Designing a minibinder against a Plasmodium histone methyltransferase

Our target is a Plasmodium histone H3 lysine 4 N-trimethyltransferase, possibly just one domain of the full protein. The site is a surface of strands and loops, where hydrophobic side chains lie among polar and charged ones.

The target sequence is: MNISSNLRLYVQKSQYMDVDYIRPVIEYIGEYIRNIISDKREKYYDKIESSCYMFRLNENIIIDATKWGNVSRFINHSCEPNCFCKIVSCDQNLKHIVIFAKRDIAAHEEITYDYQFGVESEGKKLICLCGSSTCLGRMN

We start from this 66-residue minibinder: QDYRLKASSAEFRQEGGKQYVTFTNLFRDLDSPDPNIHLLVVETFIFDKKANLLKGERSDKTVKIQ

Backbone model:
């Protein structure tokens, strides 16, 4: 069964002026796989000219959102983004990518983040892009 | 140990000047001889108003799901 998350792209209207909150908008979701499996899949996706949506959590673990993920895999890069990413984890190798809005985002406004900026710690080594008409990241 | 994500959700909540992000992830245990054995992982991350991480909490539970 292809499980896309029942998560929806969540865009908050305005922030509270008195509090100035920065809100999370979405998690990057996909299949957690080991590094050796991701290498094999990237070659396969490239061979069949398929889009490839992968996010590296650390040197061993990748999220492959190619077949199984949410709308986060379609968020494009911008050098002046309206979102940024943070990687979080609890005492384990299981890590999450949280995408935060930098400001209020209008209902029809495209959500973007800086593929080089949004991952500030370990695990920001690679964002794979294989043959997509929309570039999702830069290779490191 | 190999896992396959079967279900995922995230909830956002603000309280007391803090932001709470709770991830609920259900994984199928691909190495288990019983295909119905899953790992339910619930994680809560607490951020300040500037999105700085203050704390993370995790709860794991093995569950059997048909």
């Amino acid at each position: 069964m292809n499980i896309s998350s029942n998560l929806r792209l969540y865009v908050q209207k305005s922030q509270y002026m008195d509090v100035d909150y920065i809100r999370p908008v979405i998690e990057y979701i996909g299949e957690y796989i080991r590094n050796i499996i991701s290498d094999k899949r990237e070659k396969y996706y490239d061979k069949i000219e398929s889009s490839c949506y992968m996010f590296r959590l650390n040197e061993n673990i990748i999220i492959d959102a190619t077949k199984w993920g949410n709308v986060s895999r379609f968020i494009n890069h911008s050098c002046e983004p309206n979102c940024f990413c943070k990687i979080v984890s609890c005492d384990q190798n299981l890590k999450h990518i949280v995408i935060f809005a930098k400001r209020d985002i209008a209902a029809h406004e495209e959500i973007t983040y800086d593929y080089q900026f949004g991952v500030e710690s370990e695990g920001k080594k690679l964002i794979c892009l294989c043959g997509s008409s929309t570039c999702l990241g830069r290779m490191n | 140990q190999d896992y396959r994500l079967k279900a995922s959700s995230a909830e956002f909540r603000q309280e007391g000047g803090k932001q709470y992000v709770t991830f609920t992830n259900l994984f199928r245990d691909l190495d288990s001889p019983d295909p119905n054995i899953h790992l339910l992982v619930v994680e809560t991350f607490i951020f300040d108003k500037k999105a700085n991480l203050l704390k993370g909490e995790r709860s794991d539970k093995t569950v059997k799901i048909q």

The binder presents a sheet to the target. Its F12 and V21 rest on target P24, while its F23, F45 and F47 cover a patch that includes target V88, H96, V98 and F100. All the structures and binding effects here come from calculation, with no experiment behind them. Each mutant is compared with the template, the best design so far, and substitutions always refer to the binder.

We begin with A7S+Q19R, and predicted binding is sharply reduced. In the template, A7 only grazes target W68, but Q19, on the second strand, lies against target Y21 and hydrogen-bonds to the backbone of I22. The mutant has no reliable pose. A longer, charged arginine may be unable to keep that bond, although the serine could also contribute.

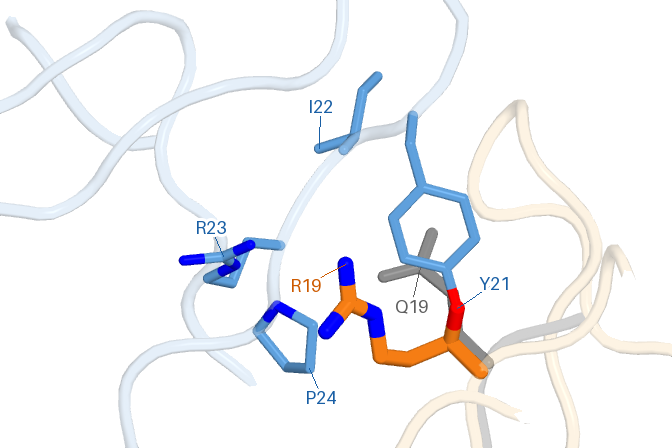
Q19R beside target Y21, I22, R23 and P24, with the old side chain in gray, the new one in orange and target residues in blue. Each close-up shows one of several predicted models, with close polar atoms joined by dashes; the text counts only contacts that most of the models share.

F23N+K49V also ranks far lower, and its placement is uncertain. F23 normally sits against target E27, H96 and V98, and the loop residue K49 against target Y21. A small polar amide would cover much less surface than the ring, and valine lacks lysine's reach and charge.

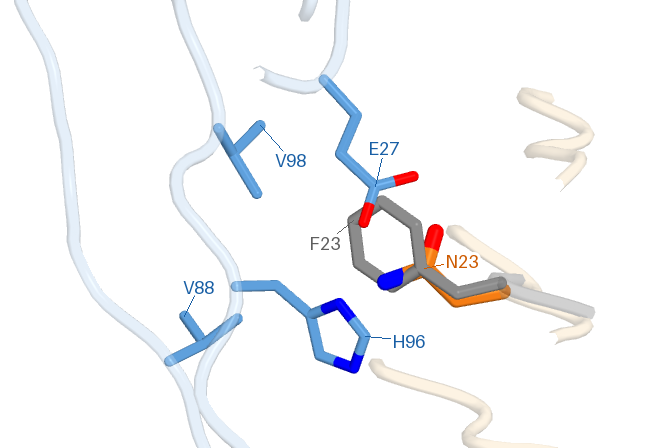
F23N, overlaid on the template's pose, with target E27, H96 and V98.

S8P+K49L scores below the template, with no dependable binding mode. S8 only skirts target N6, L7, E27 and I29, but it belongs to the first strand, where proline would remove a backbone hydrogen-bond donor. Leucine, meanwhile, takes away the charge beside target Y21.

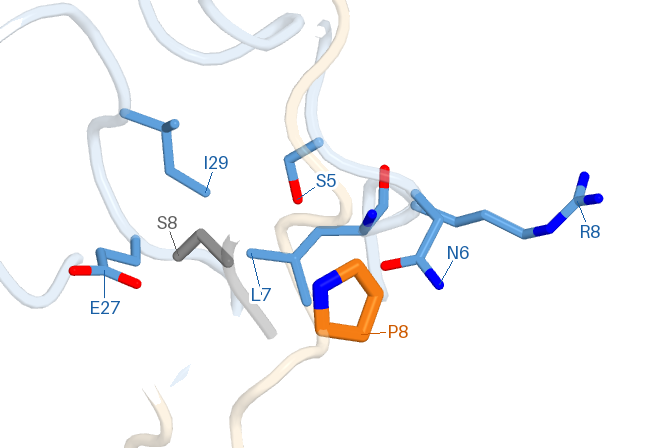
S8P, overlaid on the template's pose, near target N6, L7, E27 and I29.

With F12L+K49M, predicted binding is reduced and the pose is again unclear. Leucine gives up the flat ring that F12 lays on target P24, a favorable kind of pairing with proline. Methionine is close to lysine in shape but neutral. Every hydrophobic replacement of K49 has now ranked lower, which suggests its charge is useful, though each had a companion substitution.

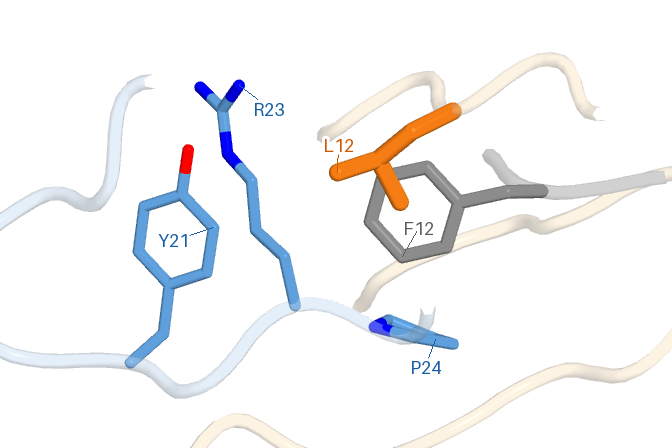
F12L beside target Y21, R23 and P24.

Q19V+F47S is predicted to impair binding severely, and the model cannot settle on a complex. Valine has no side-chain group to bond with the backbone of target I22. On the third strand, serine would leave bare much of the hydrophobic surface that F47 covers on target V88 and F100.

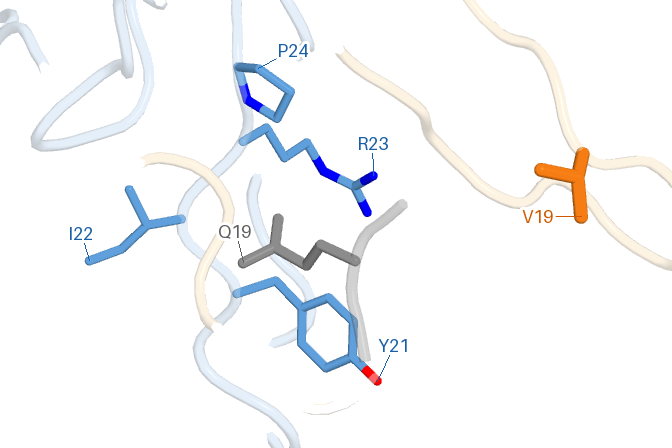
Q19V, overlaid on the template's pose, with target Y21, I22, R23 and P24.

F27L+F45H ranks lower and yields no trustworthy pose. In the template, F27 touches target L94, and F45 spans target V88, S89, C90 and H96. Both replacements are smaller, and histidine is also more polar, so poorer hydrophobic packing is a reasonable guess.

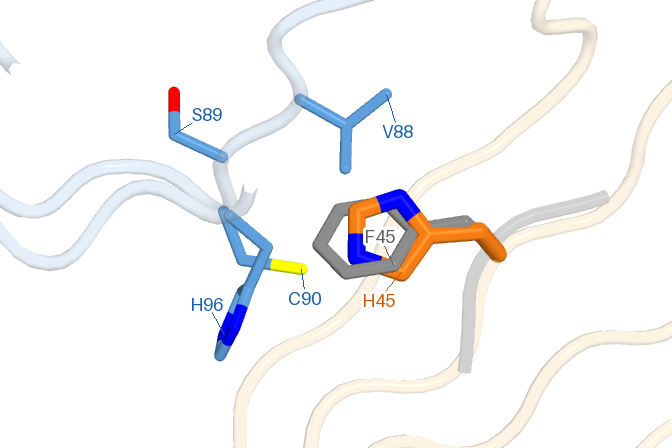
F45H, overlaid on the template's pose, with target V88, S89, C90 and H96.

F47Y+R58I scores far below the template, without a well-defined complex. Tyrosine keeps the ring but brings a hydroxyl toward target V88 and F100, where it may find no partner. Isoleucine shortens and neutralizes the fourth-strand residue lying against target C90. We cannot separate these effects.

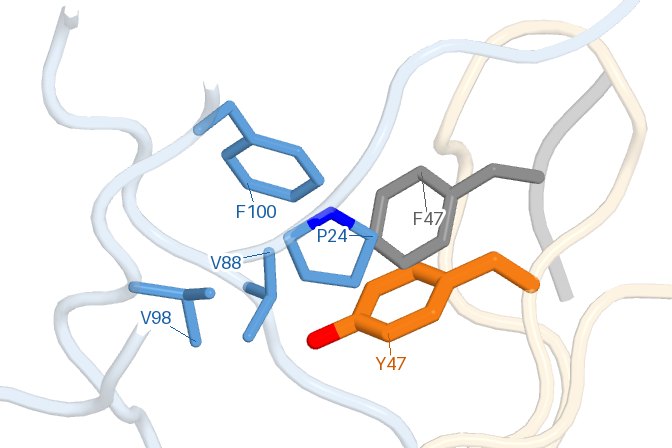
F47Y among target P24, V88, V98 and F100.

For G17F+F45W, predicted binding falls steeply and no convincing pose emerges. G17 sits in a loop, just brushing target Y21, and may allow a turn that other residues resist. Tryptophan may be too bulky for the space F45 fills between target V88 and H96.

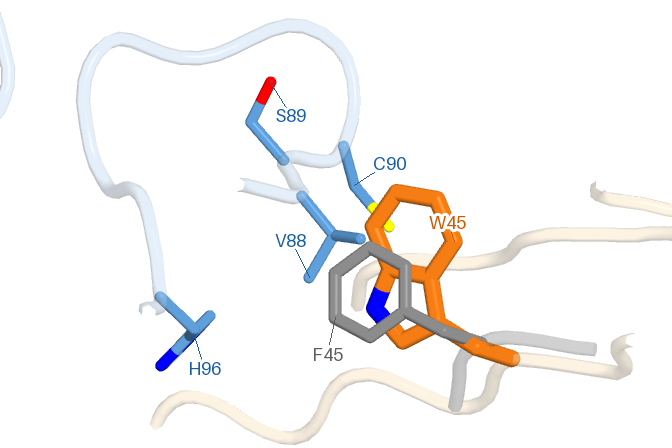
F45W, overlaid on the template's pose, with target V88, S89, C90 and H96.

F45S+L53F ranks far lower, with the binder's position unresolved. Both original residues touch target V88. Serine removes a broad contact, and a larger ring in the nearby loop does not appear to compensate. Smaller, larger and more polar replacements now all point toward phenylalanine at 45, though none stands alone.

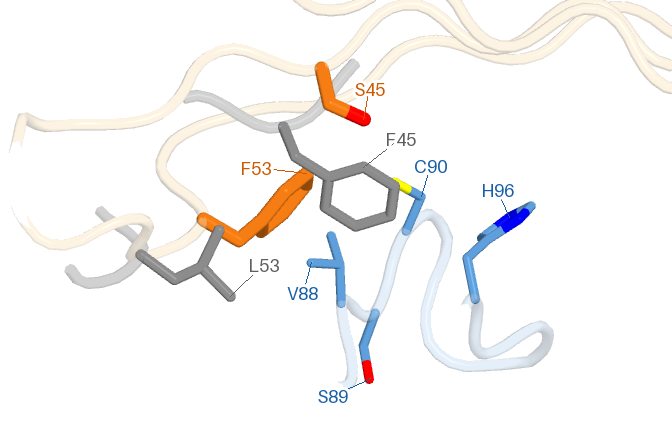
F45S+L53F beside target V88, S89, C90 and H96.

Q19E+E43Q is predicted to impair binding, and its pose is unreliable. These substitutions keep the shapes but move a charge. Glutamate at 19 cannot donate a hydrogen bond to the backbone of target I22, and glutamine at 43 may alter the bond to target H96. The results with arginine, valine and glutamate all fit a preference for a neutral amide at 19.

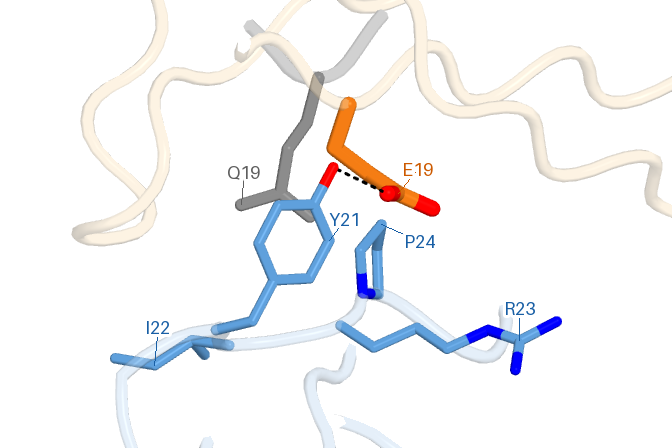
Q19E beside target Y21, I22, R23 and P24.

With K6E+E43D, predicted binding is greatly improved, and this mutant becomes the template. Position 6 hardly reaches target W68 before or after. Aspartate at 43 keeps glutamate's contacts with target C90 and H96, including the hydrogen bond to H96. The pose shifts, however: binder A10 meets target E27, binder F12 gains target V25 and I26, and binder A51 leaves target F84. The shorter side chain may let the sheet settle differently, but the local contacts do not explain the gain or tell us which substitution causes it.

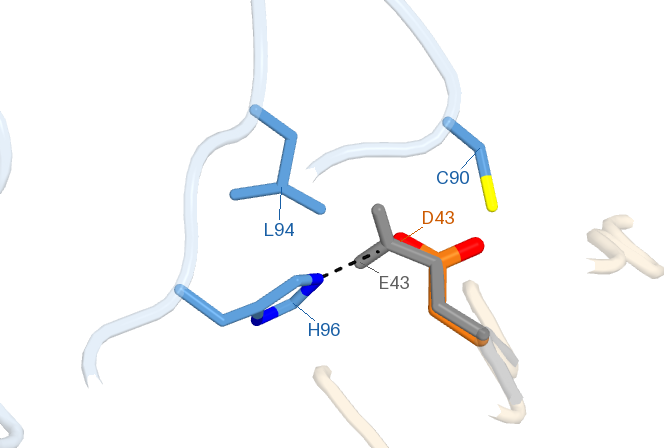
E43D beside target C90, L94 and H96.

D43H+R58K scores far above that template and replaces it, carrying E6 along. Histidine at 43 stays against target H96 and leaves C90, and its hydrogen bond moves from H96 to target E27. Plausibly, a donor suits that acidic neighbor better than another carboxylate does. At 58, arginine's contact with target C90 and salt bridge to D91 give way to lysine lying on target L94.

The pose moves again. Binder D2 meets target K67, and binder Y3 forms a backbone hydrogen bond with K67 and rests on W68. Binder L5, S8 and A10 lose their respective contacts with target W68, I29 and E27. The gain belongs to the pair of substitutions together.

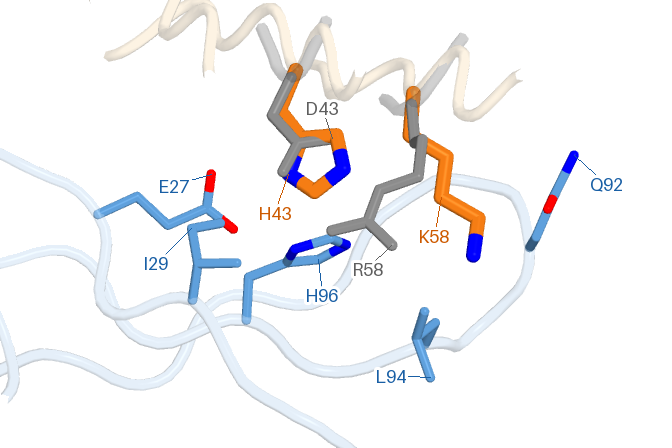
D43H+R58K, with the earlier binder overlaid on the new pose, near target E27, L94 and H96.

V21I+E57L ranks far below the new template and cannot be placed with confidence. Binder V21 sits on target P24, whereas E57 is at the fringe, near target C90. Isoleucine adds only one carbon, so the fit may be tight, though a hydrophobic residue at 57 might also be unfavorable.

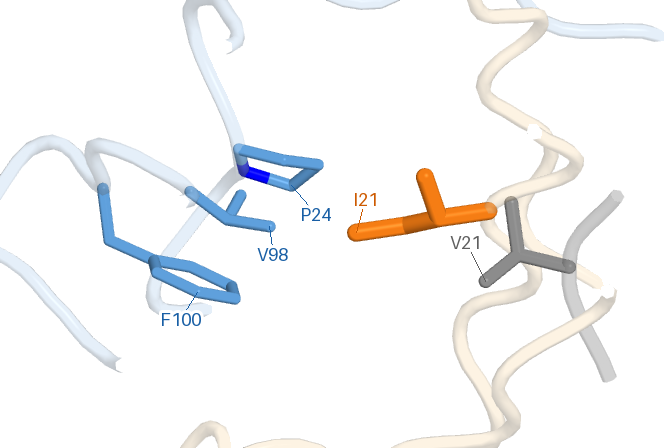
V21I beside target P24, V98 and F100.

F27H+L53S is predicted to weaken binding greatly, leaving no clear pose. In this template, binder F27 lies against target I29, W68 and G69, and L53 against target V88 and S89. Both substitutions make a hydrophobic contact more polar, which probably costs packing on both sides of the site.

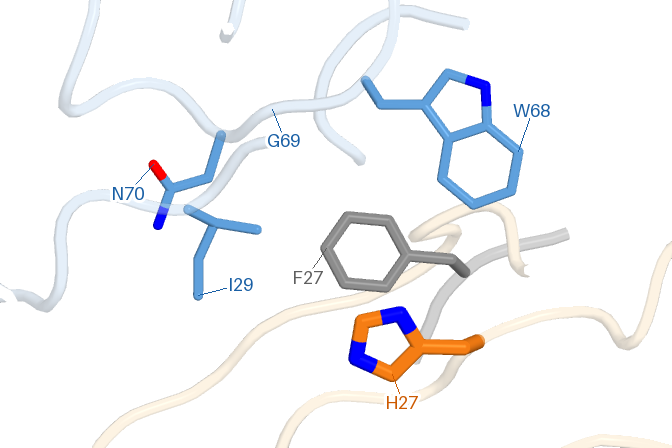
F27H beside target I29, W68, G69 and N70.

F23V+H43F scores far lower, and the complex is poorly defined. Binder F23 now covers target V25, I26, E27 and V98, a span that valine, like asparagine earlier, is probably too small to fill. Phenylalanine at 43 keeps a ring but cannot hydrogen-bond to target E27.

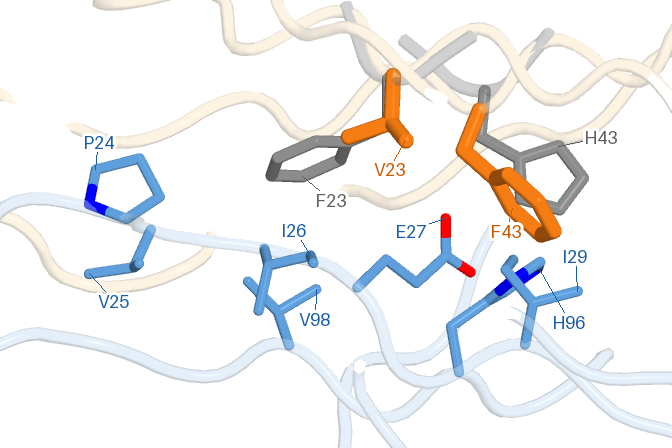
F23V+H43F, overlaid on the template's pose, with target V25, I26, E27, H96 and V98.

With D2H+E57T, predicted binding is essentially unchanged, and we keep the template. Histidine rests on target K67 as aspartate did, and position 57 trades a glancing contact with target C90 for one with D91. Neither acid seems essential, which hints that V21I mattered more in the earlier pairing with E57L.

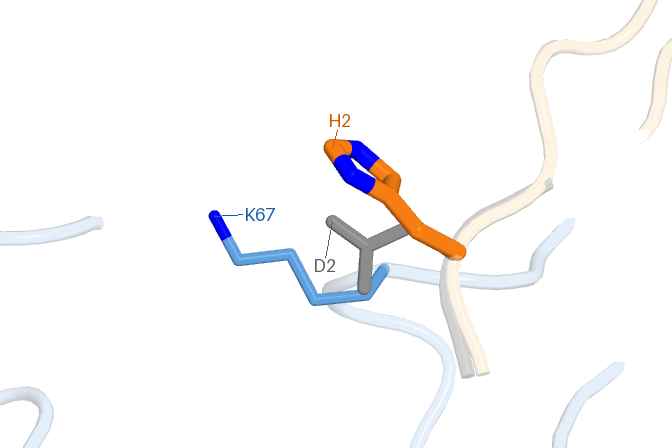
D2H beside target K67.

G17D+V21L ranks much lower and gives no credible pose. Leucine, like isoleucine, may crowd target P24. Aspartate, like phenylalanine, may strain the glycine loop near target Y21. Either would fit the result.

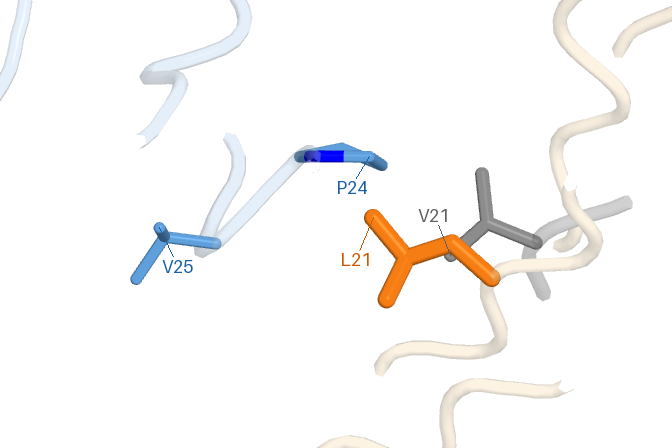
V21L beside target P24 and V25.

For Q1M+F47E, predicted binding is strongly reduced, and the docking is uncertain. Q1 makes only glancing contact with target E31, K67 and W68, while F47 nestles among target P24, V88, V98 and F100. Putting a carboxylate in that hydrophobic pocket is the likelier cause, in line with the serine and tyrosine mutants.

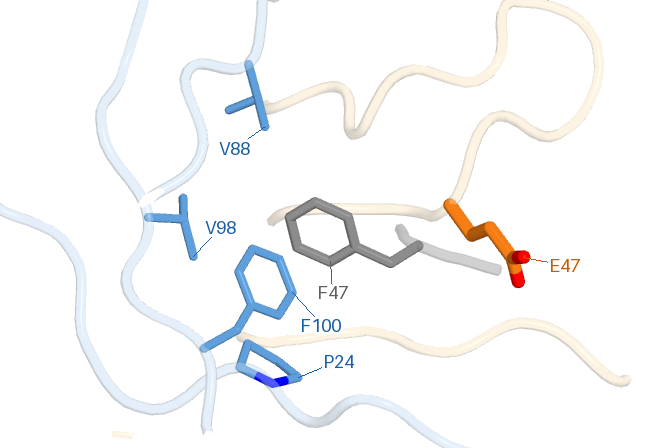
F47E, overlaid on the template's pose, with target P24, V88, V98 and F100.

The best design is therefore K6E+E43H+R58K relative to the start. It ranks far above the starting binder, and its interface is predicted with confidence.

Its sequence is: QDYRLEASSAEFRQEGGKQYVTFTNLFRDLDSPDPNIHLLVVHTFIFDKKANLLKGEKSDKTVKIQ

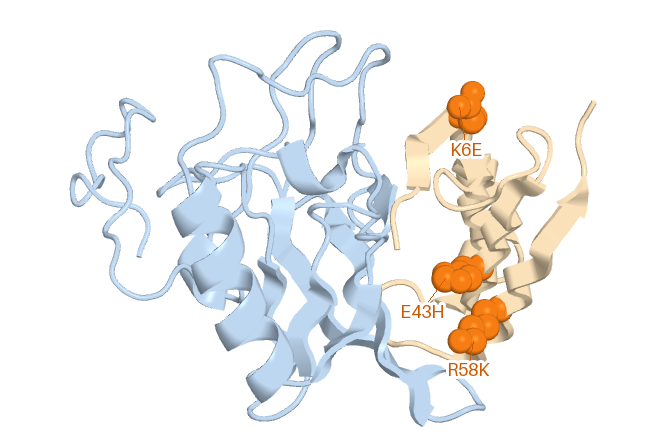
The final complex, with the target in pale blue, the binder in pale orange and side chains that differ from the start as orange spheres.

So what does this target want? Bearing in mind that substitutions came in pairs, the predictions favor a hydrophobic sheet, with binder F23, F45 and F47 covering the patch around target V88, V98 and F100. They favor binder F12 and a compact V21 on target P24, F27 against target I29 and W68, and L53 on target V88.

Around that core, they favor specific polar partners: binder H43 bonding to target E27, Q19 bonding to the backbone of target I22, and K49, which in the final model forms a salt bridge with target D20. Binder K58 lies on target L94, E6 is retained without a clear role, and positions 2 and 57 allow some variation. The predictions argue against shrinking, enlarging or adding polarity to the core phenylalanines, adding bulk at 21, making 43 or 49 hydrophobic, and replacing the loop glycine at 17.